User: The target is a nucleic acid-binding protein from Cyanobacteriota.

Target sequence: MIIVSDTTPISELAKVNHLNLLPKLFGKVVIPQGVFDELQRGEHPAAKLVQNLSWLEVVTVDNQQLVRELQQSFKLDLGESEAIALAEEISASGLLIDERAARKVAMAQKLPLIGTVGILLLAKRRGLLDSVKDVLDEMQEQGMRISDRLYVQVLTLAQEKDGE

Starting binder sequence: SVEEFIEKVLELLERRGLEGQARFLEELRELGYFDGEPETSAEKIKYAYDVIADALFAAFDEEDLEDLFDDLEELFKEFANQ

Model: All structures and outcomes here come from computational predictions of the interface, not from measurements.

User: What do the binder replacements G17P, G20F and F24M do?

Model: This mutant ranks far lower than the parent sequence. In the parent, G17 grazes target K110, G20 forms a backbone hydrogen bond with it, and F24 rests against target M1, F26 and I114. The mutant has no reliable placement, so its contacts cannot explain the drop.

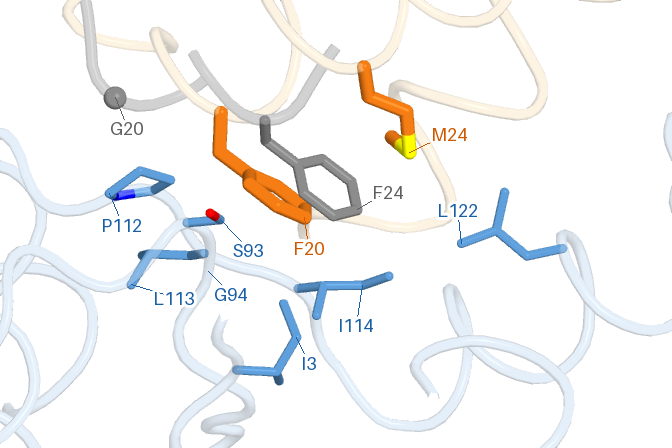
G20F and F24M near target P112, L113 and I114, with old side chains gray, new ones orange and target residues blue. These views use one predicted model apiece and draw its polar contacts as dashes; the text follows the consensus of the predictions, so the two can differ.

User: What about Y33I, F57V and A59T?

Model: The calculation disfavors them, and the pose is uncertain. A59 originally touches target L113. Isoleucine lacks the hydroxyl available to Y33 for its hydrogen bond to the target's L25 backbone, and valine may underfill F57's site among target L121, L150, V154 and L157.

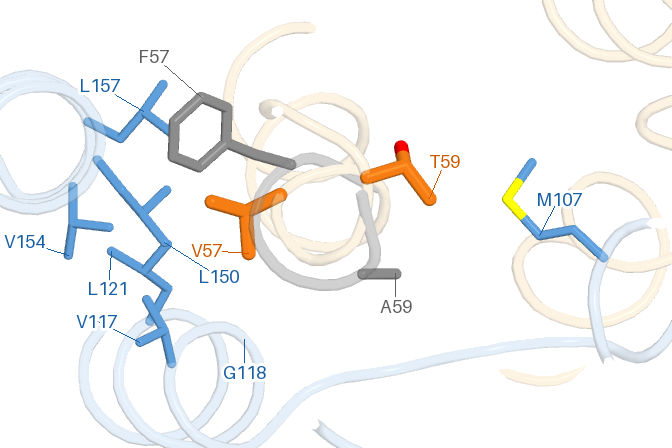
F57V and A59T with target M107, V117, L121 and L150.

User: And E19H, Q21D and F24W?

Model: They are predicted to impair binding severely. No dependable pose emerges, but the changes may cost E19's salt bridge to target K110 and Q21's hydrogen bond to the target's L113 backbone. Tryptophan may also crowd position 24.

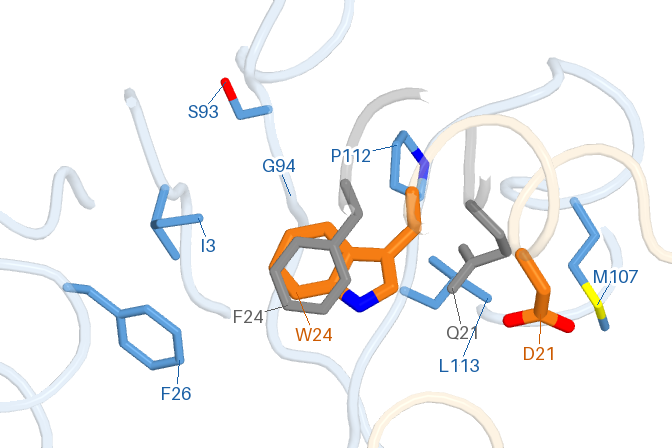
F24W and Q21D beside target F26, P112 and L113.

User: How do E19Y, F57L and F60Y fare?

Model: The modelled interface deteriorates. L57 keeps the partners of F57, but Y19 gives up the salt bridge to target K110, and Y60 trades packing on target M107 for a glancing contact with R103. Those losses may account for the result.

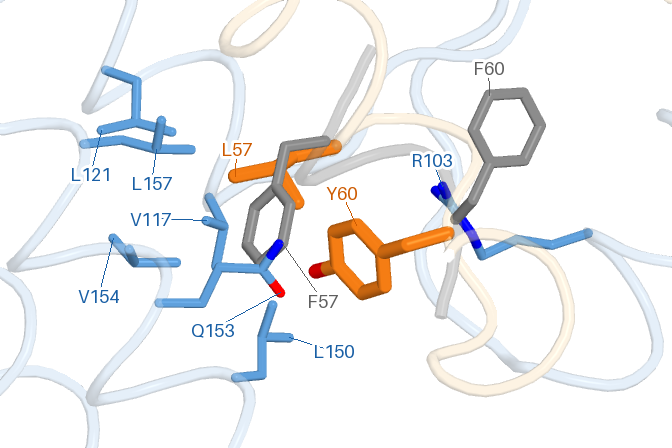
F57L and F60Y with target R103, L121, L150 and L157.

User: What happens with Q21R, D61A and E63D?

Model: The mutant is a much poorer predicted binder, with no trustworthy pose. Alanine cannot keep D61's salt bridge to target R100, and arginine may fit badly where Q21 meets target P112 and L113. E63 only brushes target R149 to begin with.

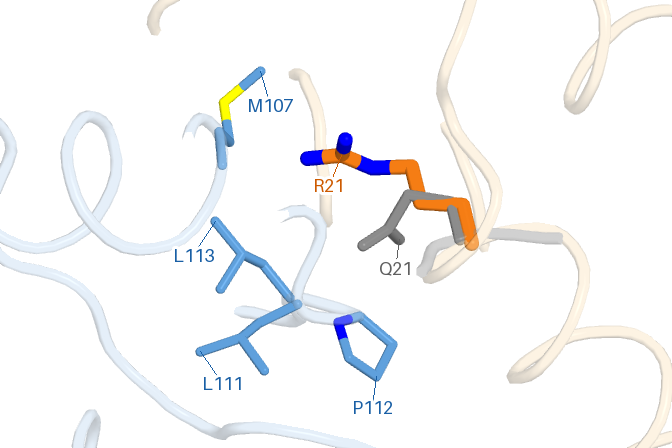
Q21R next to target M107, P112 and L113.

User: Next, E27D, L28K and V51Y?

Model: These are strongly disfavored, and the binder's placement is unresolved. In the parent sequence, E27 hydrogen-bonds to target S93, while L28 and V51 lie against target M1 and R125 respectively. Shorter reach at 27, charge at 28 or bulk at 51 could each interfere.

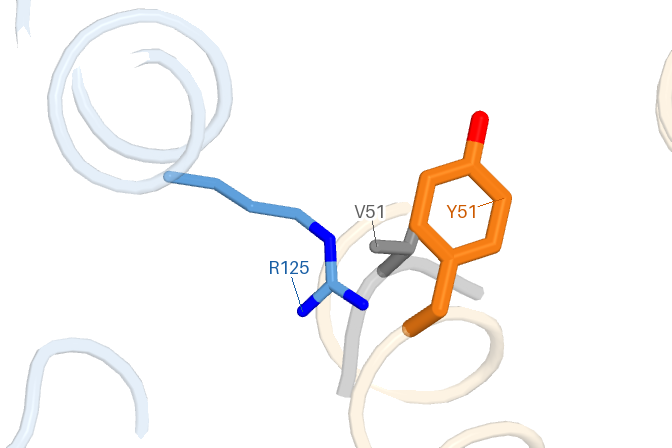
V51Y beside target R125.

User: What about A53M, A58G and A59T?

Model: This mutant ranks higher and becomes the parent sequence. T59 keeps the contact with target L113 and adds a hydrogen bond from its backbone to target R103. G58 eases off target V117, and M53, like the alanine, only skims target L157. Glycine's flexibility may help the loop reach R103, though no single replacement can be credited. A59T also appears in an earlier, lower-ranked mutant, so context matters.

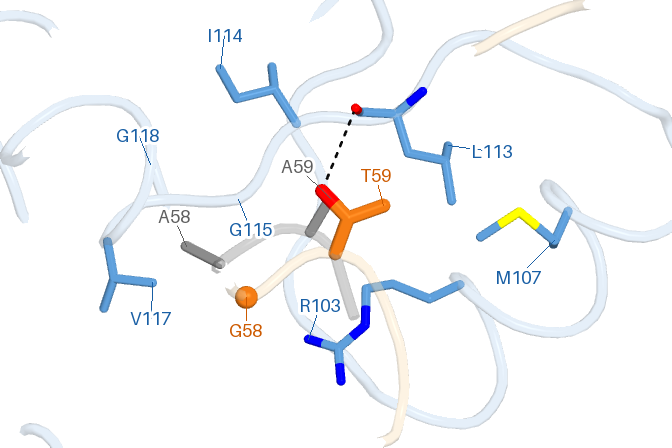
A59T and A58G near target R103, L113 and V117.

User: How about Y33I, D54E and E66D?

Model: The modelled interface deteriorates sharply. I33 loses the hydrogen bond to the target's L25 backbone, and the shorter D66 loses the salt bridge to target R149. E54 still pairs with target R125, but binder D50 no longer does. A new backbone hydrogen bond between binder G58 and target G115 apparently cannot compensate.

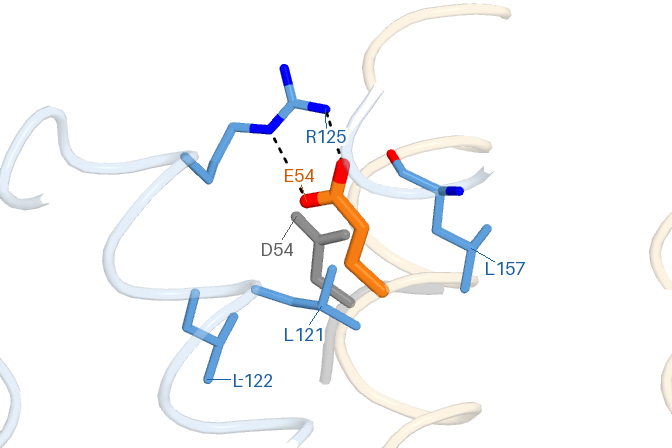
D54E with target L121, L122 and R125.

User: And L28F, F57T and D61F?

Model: The result is a far poorer predicted binder. Of F57's target partners, the small, polar T57 retains only L157. F61 abandons the salt bridge with target R100 and settles against L150 and Q153. F28 gains target F26 and L122, but binder F24 loses F26. Emptying the hydrophobic site at 57 is a plausible cost.

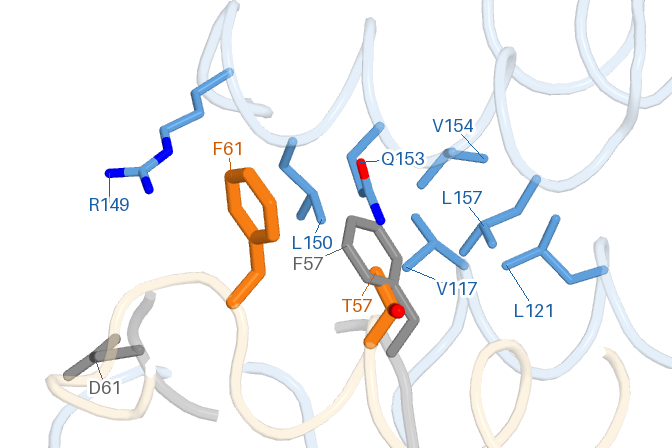
F57T and D61F with target L121, L150, Q153 and L157.

User: What do Y47W, T59G and D61E do?

Model: They rank below the parent sequence. W47 still leans on target R125. G59 keeps the backbone hydrogen bond to target R103 but has no side chain to meet L113, and E61 loses the salt bridge to target R100 despite keeping its charge. Side-chain length therefore seems to matter at 61.

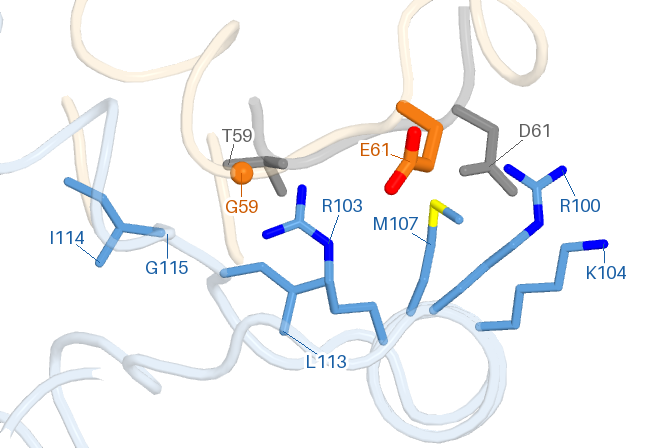
T59G and D61E near target R100, R103 and L113.

User: What about F57W, F60I and E62K?

Model: The calculation disfavors this combination. W57 loses target L121 and V154, suggesting that the larger ring seats less well. I60 barely reaches target M107, on which F60 rests, and K62 makes no lasting contact where E62 grazes target L150 and Q153.

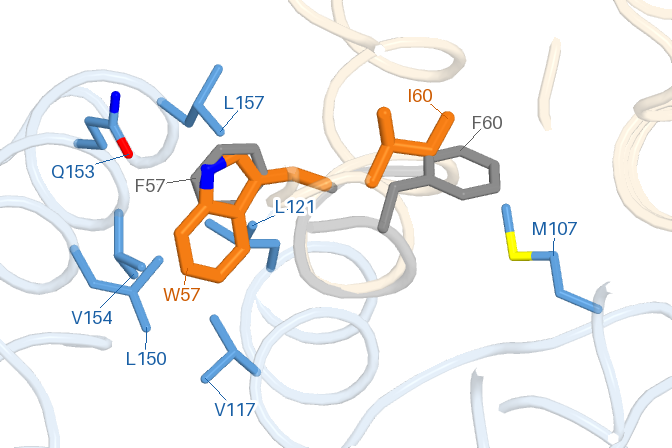
F57W and F60I with target M107, L121, V154 and L157.

User: How do F24L, L31R and L65Q fare?

Model: They are predicted to improve binding, and this mutant becomes the parent sequence. L24 leaves target M1, F26 and I114 for P112. R31 keeps L31's contact with M1, adds F26, and hydrogen-bonds to the target backbone at L25 and F26. Q65 lightly touches target Q153, while binder M53 and F57 gain packing on target L157 and V117 respectively. Arginine's long stem and hydrogen-bond donors plausibly suit this patch, but its effect is not isolated.

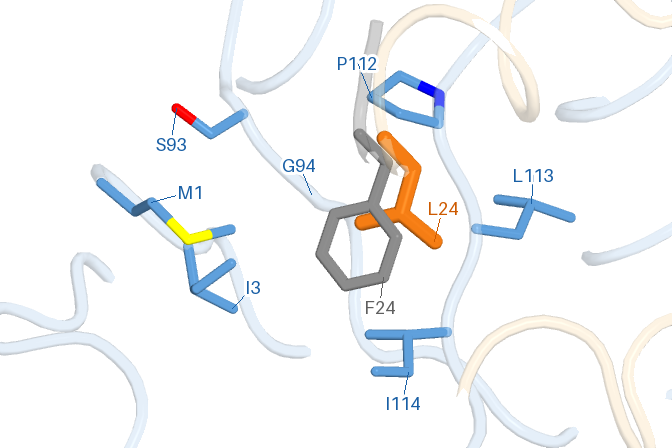
F24L among target M1, P112 and I114.

User: And D61G, E62L and E66V?

Model: This mutant ranks much lower. In the parent sequence, D61 pairs with target R100 and K104, and E62 and E66 with target R149. All these salt bridges vanish, leaving L62 against target Q153. Binder F57 also loses target V117 and L121, so the acids may help hold its loop in place.

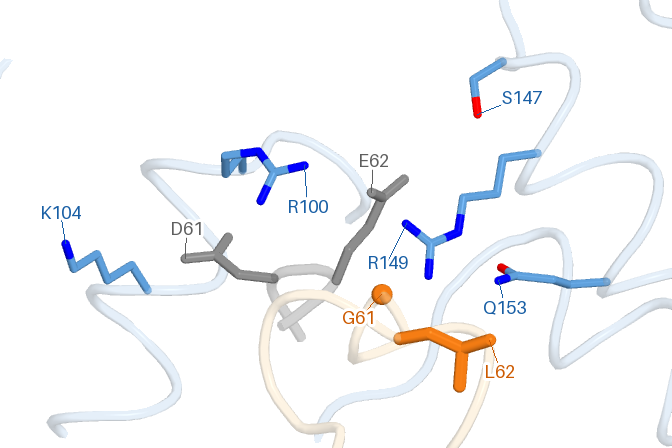
E62L and D61G near target R100, K104 and R149.

User: What happens with L18A, Q21R and E27P?

Model: The calculation strongly disfavors them and finds no convincing pose. Alanine may not reach target M107 as L18 does, R21 may disrupt Q21's hydrogen bond to target L113, and proline could distort the helix while removing E27's bond to target S93.

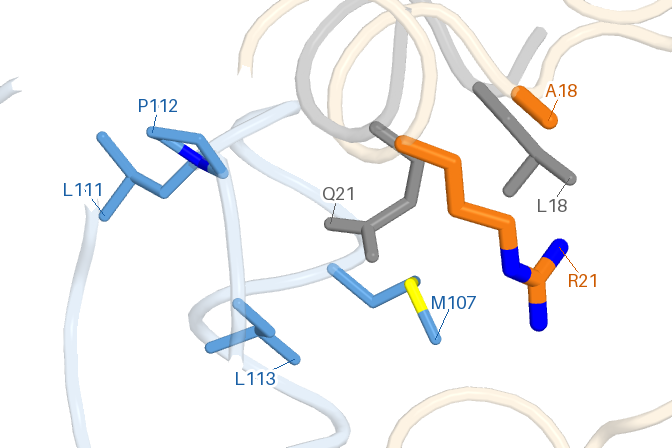
Q21R and L18A beside target M107 and L113.

User: What about R31D, F60E and E66V?

Model: They are predicted to impair binding greatly. D31 only grazes target M1 and loses the hydrogen bonds to L25 and F26, as expected for an acid facing backbone carbonyls. E60 swaps packing on target M107 for a salt bridge with R100, V66 loses target R149, and binder Q21 releases target L113.

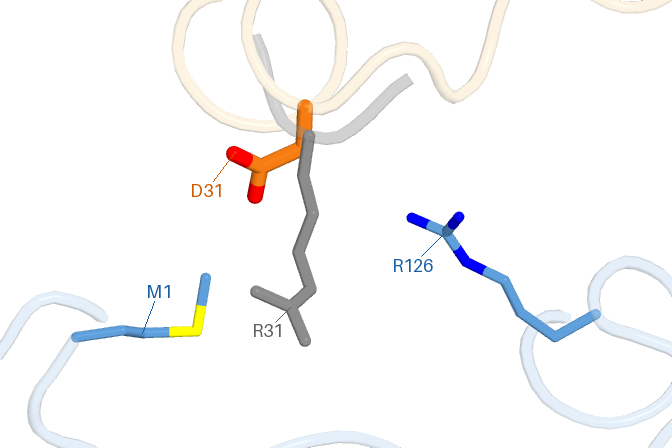
R31D near target M1 and R126, with the old binder laid onto the new pose.

User: Which design is best overall?

Model: The one carrying F24L, L31R, A53M, A58G, A59T and L65Q. It ranks far above the start, with a confidently predicted interface.

Final binder sequence: SVEEFIEKVLELLERRGLEGQARLLEELRERGYFDGEPETSAEKIKYAYDVIMDALFGTFDEEDQEDLFDDLEELFKEFANQ

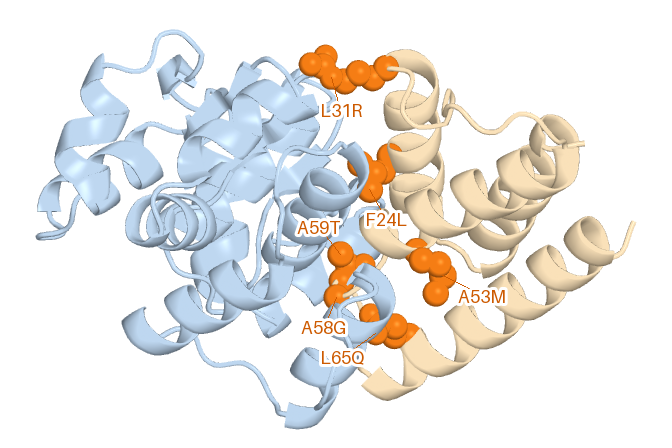
The final complex, with the target pale blue, the binder pale orange and side chains that differ from the start as orange spheres.

User: What does this target want from a binder?

Model: The predictions favor hydrophobic packing flanked by well-placed acids, though the grouped replacements make each preference an inference. Binder F57 covers target V117, L121, L150, V154 and L157, while L18 and F60 cover M107. The favored loop also has a flexible G58 and a small T59 against target L113.

Acids at binder 19, 50, 54, 61, 62 and 66 meet target K110, R125, R100, K104 and R149. Binder Q21, R31 and Y33 hydrogen-bond to the target's backbone, and E27 to its S93. Leucines at 24 and 28 rest on target P112 and M1.

The predictions argue against shrinking or enlarging F57, replacing F60, stripping out those hydrogen-bonding groups, and removing the acids or changing their length.